Mutations in a minibinder against an archaeal nucleotidyl transferase domain

A phenylalanine on a helix, set among isoleucines and flanked by arginines and aspartates, marks the site on the target, a polymerase nucleotidyl transferase domain-containing protein from Archaea. The binder is a helical protein of 88 residues. All structures here are computed rather than measured, as is every verdict on whether binding rises, falls or holds.

Target sequence: MDKTANKIDKKTYQLIKKHLKFLKKFKPQKIILFGSRARGEHLEGSDVDLIIISENFQGVEFRERISRAYGLWDKKQNLDIICYTPEEIKKRINQLGIVQQAVKEGIEIKY

Starting binder sequence: MSDEEFLLAFMRDAPESAKSEVLRFYRIMREIIGFYSREEVYRRVEKFFDEIFKKYPEDRKALNRVRILVNALFDERIDEIEAERAAQ

Computed backbone of the complex, before any changes:
Amino acid sequence: MDKTANKIDKKTYQLIKKHLKFLKKFKPQKIILFGSRARGEHLEGSDVDLIIISENFQGVEFRERISRAYGLWDKKQNLDIICYTPEEIKKRINQLGIVQQAVKEGIEIKY
Amino acid sequence: MSDEEFLLAFMRDAPESAKSEVLRFYRIMREIIGFYSREEVYRRVEKFFDEIFKKYPEDRKALNRVRILVNALFDERIDEIEAERAAQ
């Protein structure tokens, strides 16, 4: 966690930490920060982009996963969430696309 | 709920012109998506949103969220098409 916290600017880390209790409701195996904040290229007010990886998404339609995540979310915070099972990530990481890009640049959040 | 209604929920505060451009792109791409590889679809989406960000810089937050969701929805649609083709 200390090395992960050093890779992420303090403000981004505090935003994620603030919402961890809500994210934990999905019982995630992993949470990955991606996008400009993971690349160190973000502007003030940039979204926090997260992949939530949980077996509990098995059998849940993609848009429903997102709706559930935003239903738990404080609407005043700029968080972008996509949601996958571990098996889905394993498949997507081998395909050029948003997930492969996100995992390649991403920083796993220890929680 | 339709994909377009779902996407609109994440860009309600964007200008109507931005919403129209994104939804037109989504609709057209979704209709022809089966003629392109997964990699080509990704490149086309990213190229489209690179131009949208230049056109609507003040709406970047909402439009970046929509970019992520469009990519994810197209991944799902490509999976559906591949499964349908494998079942034939």

Binder helix 1 meets target Arg63, Ile66 and Tyr70, and helix 3 lies against the target loop from Gln95 to Ile98. Helix 4 runs from target Asp47 and Asp80, past Phe34 and Phe62, to Lys91 and Arg92. Each trial mutates the best design so far and is compared with it.

Trial 1. N71S+D75N+E76S is predicted to hurt binding badly. Binder Asp75 and Glu76, on helix 4, both form salt bridges with target Arg92, and their neutral replacements form none. Ser76 also only grazes target Phe62, while Ser71 still rests on target Ile98. Removing both charges beside the arginine is a plausible cause, though no mutation is tested alone.

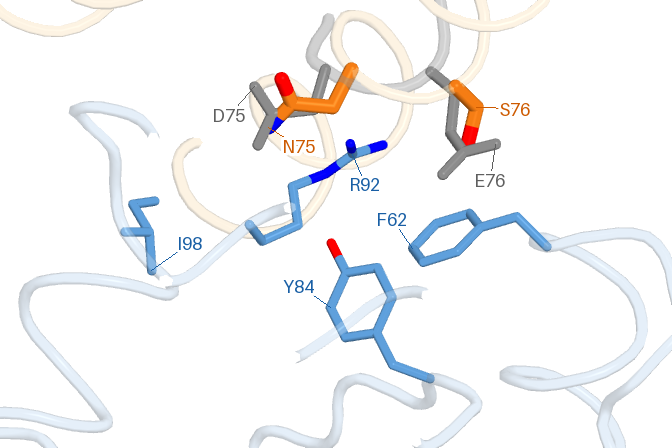
D75N+E76S near target Phe62 and Arg92, with old side chains in gray, new ones in orange and target residues in blue. Only one of the repeated predictions is pictured each time, with dashes for its possible hydrogen bonds; the description keeps to bonds found in a majority of the models.

Trial 2. D3L+K61R+I68N yields a looser predicted binder. On helix 1, Leu3 trades a salt bridge with target Arg63 for packing. On helix 4, Arg61 gains a salt bridge with target Asp47, and Asn68 hydrogen-bonds to target Asp49 but places a polar amide against Phe34, Ile82 and Ile98. Binder Glu76 also loses target Phe62 and Arg92. The new contacts apparently do not cover these costs.

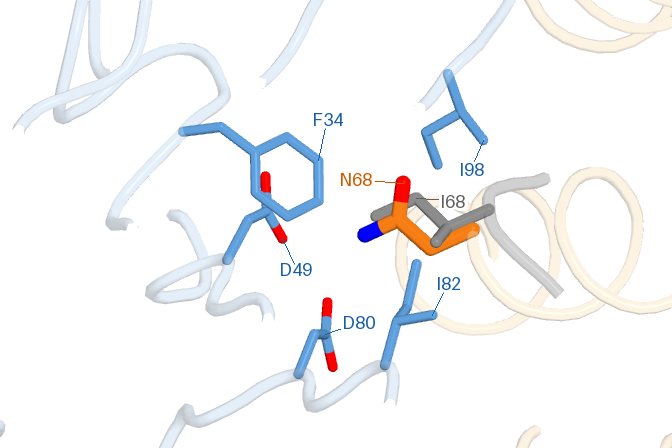
I68N among target Phe34, Asp49, Ile82 and Ile98.

Trial 3. With E39I+I68Q+N71E, modelled binding worsens sharply. Beforehand, Glu39 on helix 3 touches target Leu96, while on helix 4 Ile68 covers target Phe34 and Ile82 and Asn71 meets target Ile98. The mutant cannot be placed reliably, so its contacts are unknown. An amide and an acid probably suit this nonpolar patch poorly.

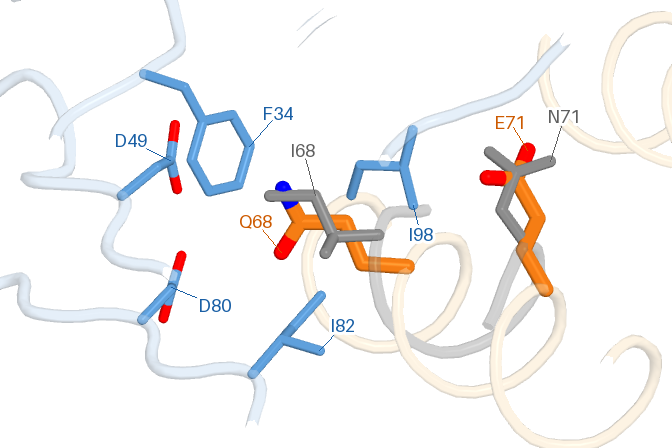
I68Q+N71E with target Phe34, Asp80, Ile82 and Ile98.

Trial 4. Y42D+L73M+E76S amounts to a large predicted setback. The ring of Tyr42, on helix 3, lies across target Leu96, Gly97 and Ile98, and binder Leu73 and Glu76 both touch target Phe62. No trustworthy complex emerges for the mutant. A short, charged aspartate seems a poor substitute for the ring, but the other mutations may contribute.

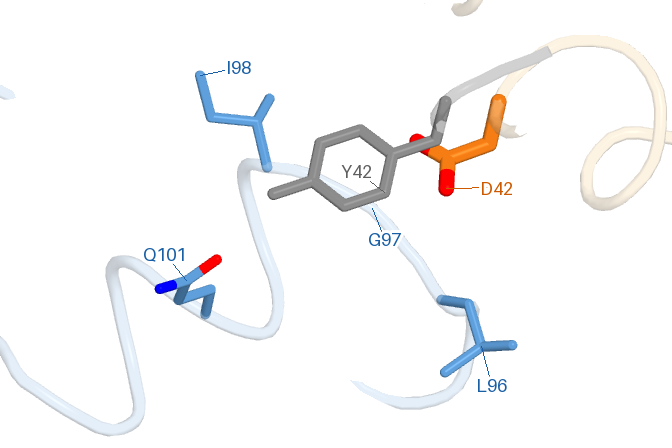
Y42D beside target Leu96, Gly97 and Ile98.

Trial 5. D3N+E39D+K61S is predicted to help binding. Binder Asn3 holds target Arg63 by a hydrogen bond in place of a salt bridge, and Asp39 stays on target Leu96. On helix 4, Lys61 reaches target Gly45 and Asp47, whereas the shorter Ser61 hydrogen-bonds to Asp47 and Asn78. Nearby, binder Asn64 gains a hydrogen bond to target Asp80, and Arg65 now meets target Tyr70 and the Leu79 backbone, although Glu76 loses its bridge to target Arg92. This end of the helix may seat better, but the credit cannot be divided. All three mutations are carried forward.

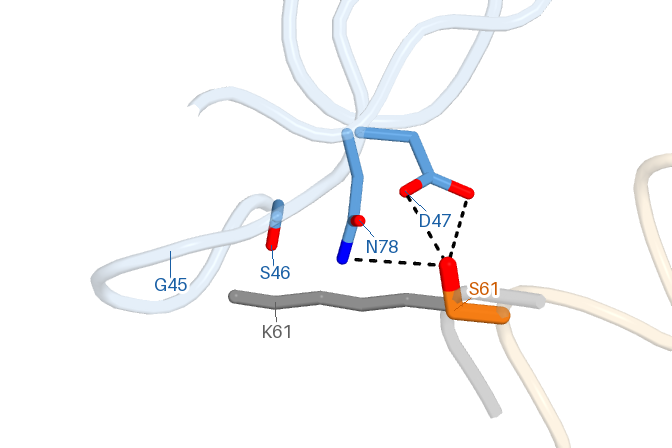
K61S with target Gly45, Asp47 and Asn78.

Trial 6. L69E gives a much weaker binder in the prediction. Leu69, midway along helix 4, sits against target Phe62 and Ile66, and with glutamate there the binder has no dependable placement. The likely reason is the cost of taking a charge out of water and setting it against nonpolar side chains.

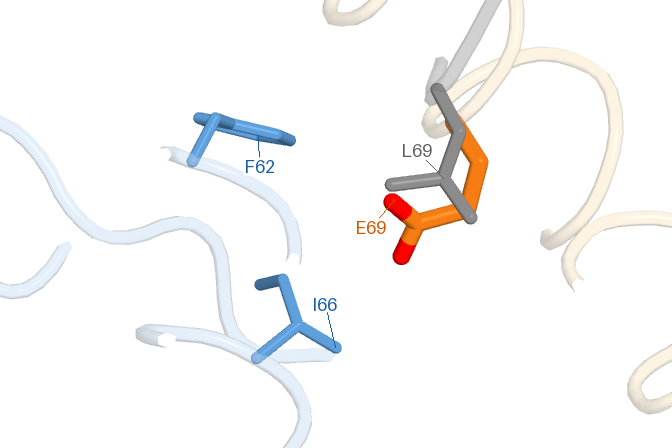
L69E beside target Phe62 and Ile66.

Trial 7. Computed binding with F10D falls steeply. Phe10, on helix 1, covers target Ile66 and Tyr70, whereas Asp10 only brushes target Lys75. Binder Arg65 also loses target Tyr70 and Leu79, and Leu69 loses target Ile66. The ring therefore appears both to bury nonpolar surface and to support the contacts of helix 4.

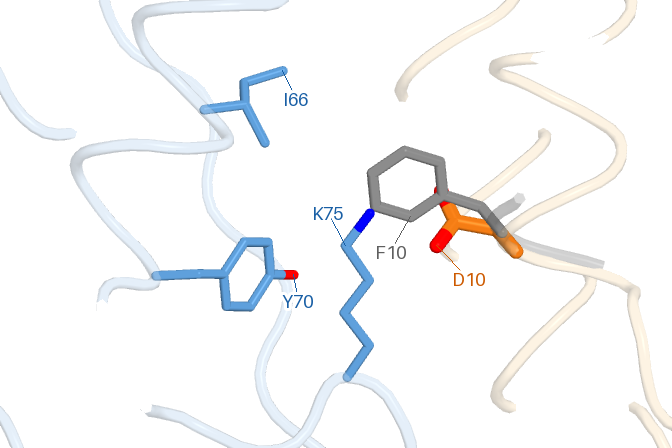
F10D with target Ile66, Tyr70 and Lys75.

Trial 8. The prediction for I68L is an improvement. On helix 4, leucine keeps the contacts that isoleucine makes with target Phe34 and Asp80 and adds Ile98, while binder Leu73 comes off target Phe62. Leucine is similarly hydrophobic but branches farther from the backbone, which may fit this patch better and generally favors a helix. I68L is carried forward.

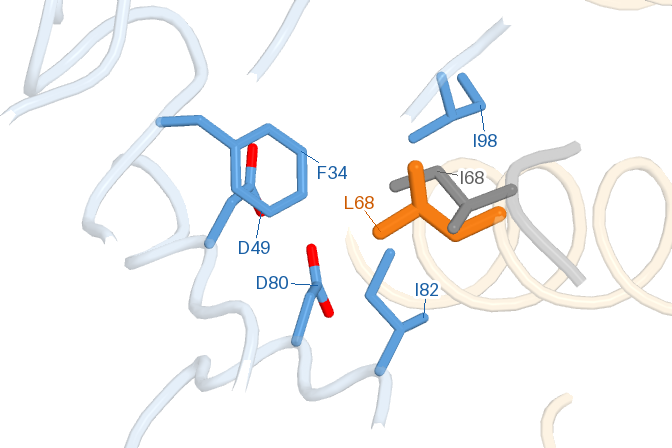
I68L among target Phe34, Asp80, Ile82 and Ile98.

Trial 9. R65Q+L68Q+A72L is computed to harm binding severely. These helix 4 mutations remove the charge that pairs Arg65 with target Asp80, make position 68 polar beside target Phe34 and Ile98, and enlarge Ala72 where it meets target Phe62. Any of them could be costly, and the modelled complex is too uncertain to say which.

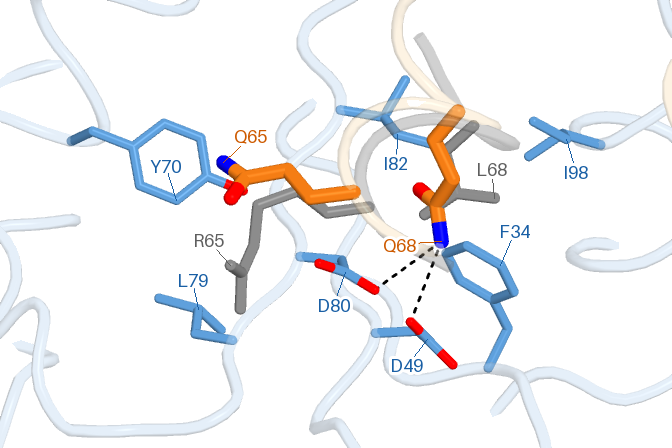
R65Q+L68Q with target Phe34, Tyr70, Asp80 and Ile98.

Trial 10. S37T+R44K+N64H yields a binder predicted to be about equal to the best design so far. Binder positions 37, in a loop, and 44, on helix 3, make no lasting target contact before or after. On helix 4, His64 exchanges the hydrogen bond to target Asp80 for a hydrogen bond and packing with Asp49, seemingly an even trade. The mutations are not kept.

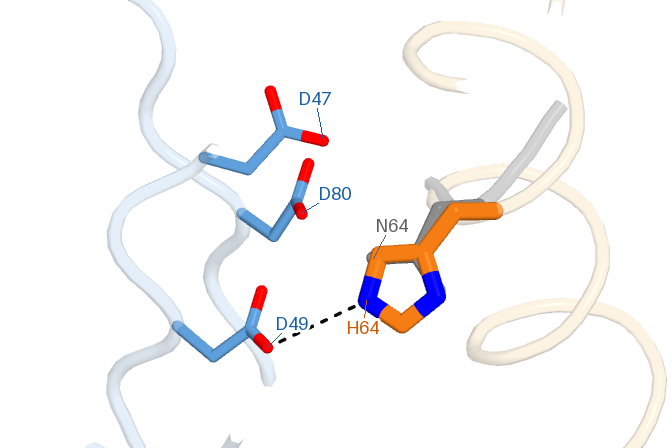
N64H near target Asp47, Asp49 and Asp80.

Trial 11. With R65Y+L68I+L69P, expected binding worsens greatly. Tyr65 cannot form the salt bridge with target Asp80, and Ile68 reverses the mutation of trial 8. Proline replaces the leucine facing target Phe62 and Ile66 and may well distort helix 4. The mutant has no reliable bound structure against which to check these explanations.

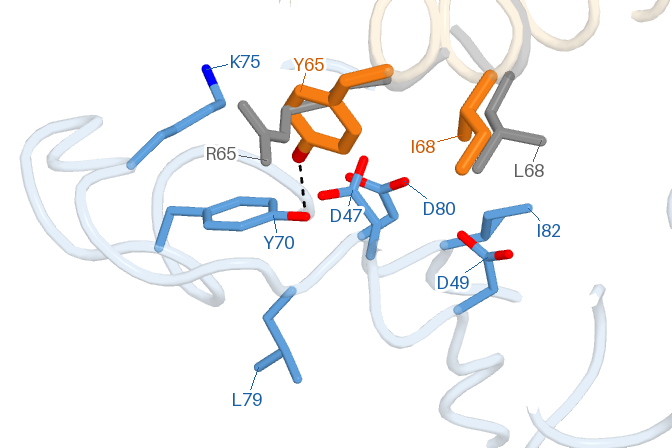
R65Y+L68I with target Tyr70, Asp80 and Ile82.

Trial 12. L69I comes out as a neutral change in the prediction. Binder Ile69 leaves target Phe62 and only skims Ile66, while Asn64 gains a hydrogen bond to target Asp49 and Leu68 reaches target Ile82. Set beside L69E, this suggests that nonpolar character matters more here than exact packing. Leu69 stays.

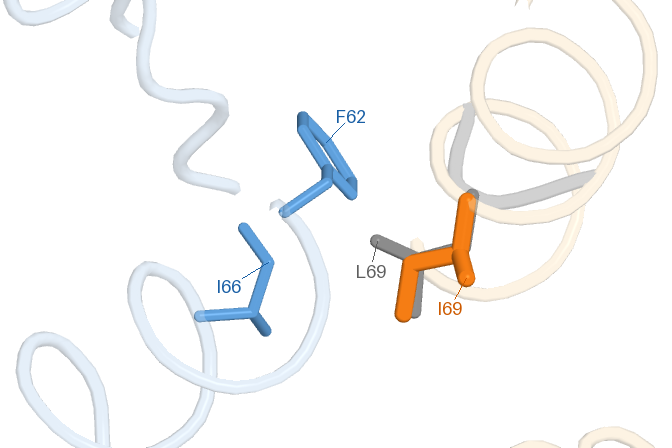
L69I beside target Phe62 and Ile66.

Trial 13. S2D+N3Q+F6W is predicted to hurt binding considerably. At the binder's N-terminus, the Ser2 backbone and Asn3 both hydrogen-bond to target Arg63, and neither bond survives. Phe6 lies on target Arg63 and Ile66, but the larger Trp6 lies on Ile66, Ser67 and Tyr70. Binder Leu73 and Leu69 also lose target Arg63 and Phe62, respectively. The release of Arg63 may explain much of the drop.

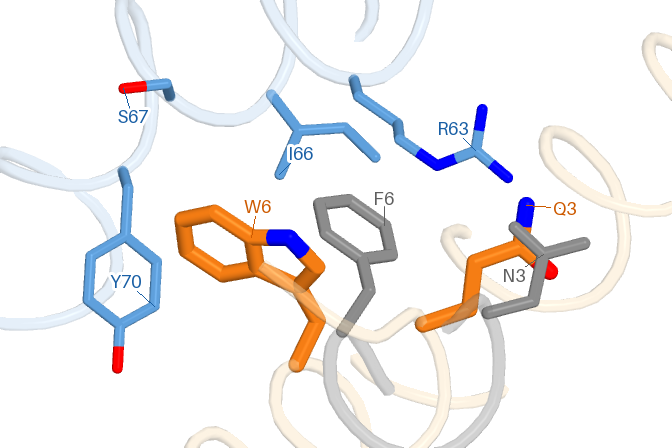
N3Q+F6W with target Arg63, Ile66, Ser67 and Tyr70.

Trial 14. S61Y+R65V+D75Y produces a far looser binder in the model. Helix 4 gives up a hydrogen bond to target Asp47 and salt bridges with Asp80 and Arg92, and the binder docks differently. Tyr61 lands on target Lys75 and Lys76, binder Tyr75 meets target Ile82, and Val65 has no stable partner. The original polar pairs probably help align the helix.

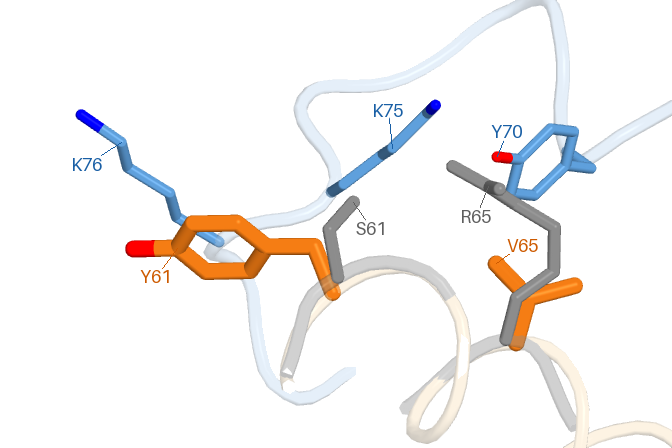
S61Y+R65V near target Tyr70, Lys75 and Lys76, with the old binder laid onto the new pose.

Trial 15. Predicted binding with R38D+D39L+D79E deteriorates sharply. On helix 3, Asp38 removes a positive charge near target Arg92 and shifts from Gln95 to Leu96, which Leu39 also touches, while binder Tyr42 and Arg43 lose that leucine. On helix 4, Glu79 keeps the salt bridge with target Arg92 but merely touches Lys91, and Asp75 stops packing against target Arg92. These losses seem to outweigh any relief of repulsion.

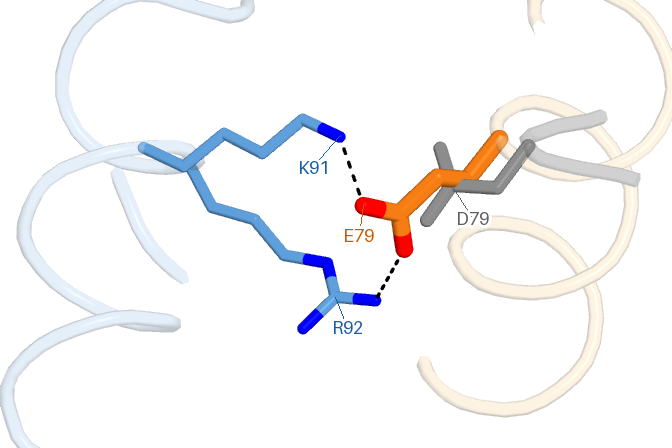
D79E beside target Lys91 and Arg92.

Trial 16. The computed result for Y42W+E46F+D75Q is a major setback. On helix 3, Trp42 covers the same target loop residues as tyrosine, and Phe46 loses only a faint contact with target Ile98. On helix 4, Gln75 forfeits the salt bridge with target Arg92 and hardly reaches it. That is the clearest loss, although the larger aromatics may share the blame.

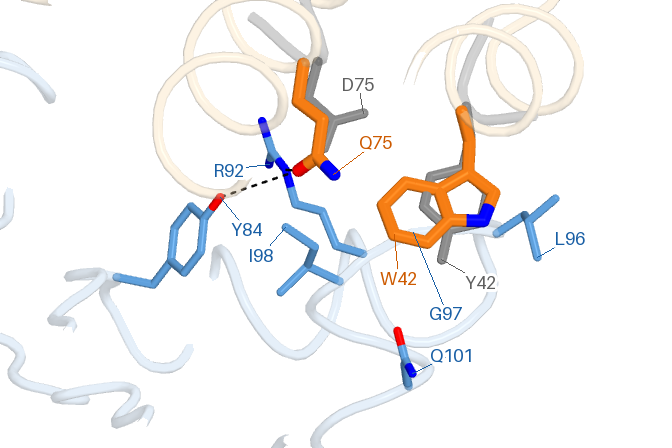
Y42W+D75Q with target Arg92, Leu96, Gly97 and Ile98.

The best design overall is that of trial 8, carrying D3N+E39D+K61S+I68L. It is predicted to bind far better than the starting design, and its interface is modelled with confidence.

Final binder sequence: MSNEEFLLAFMRDAPESAKSEVLRFYRIMREIIGFYSRDEVYRRVEKFFDEIFKKYPEDRSALNRVRLLVNALFDERIDEIEAERAAQ

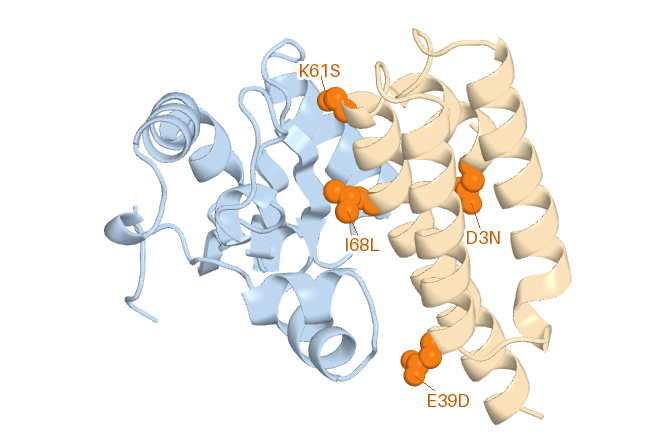
The whole final complex, with the target in pale blue, the binder in pale orange and the side chains of D3N+E39D+K61S+I68L as orange spheres.

The predictions favor a binder with a nonpolar center. Single mutations give the firmest evidence: phenylalanine over aspartate at position 10 against target Ile66 and Tyr70, leucine over isoleucine at 68 against target Phe34 and Ile98, and either leucine or isoleucine at 69 near target Ile66. Combined mutations suggest also keeping binder Phe6, a small Ala72, and the Tyr42 ring on the target's Leu96 loop.

Around that center, again judging from combined mutations, the predictions favor matched polar partners. These are binder Arg65 for target Asp80, Asp75 and Asp79 for the target's basic Lys91 and Arg92 patch, Ser61 for target Asp47, and Asn3 for target Arg63. Binder position 64 appears to accept asparagine or histidine. The changes to avoid are acids at binder positions 10 and 69 and, less certainly, polar side chains at 68, proline within helix 4, and loss of the charge at 65 or 75.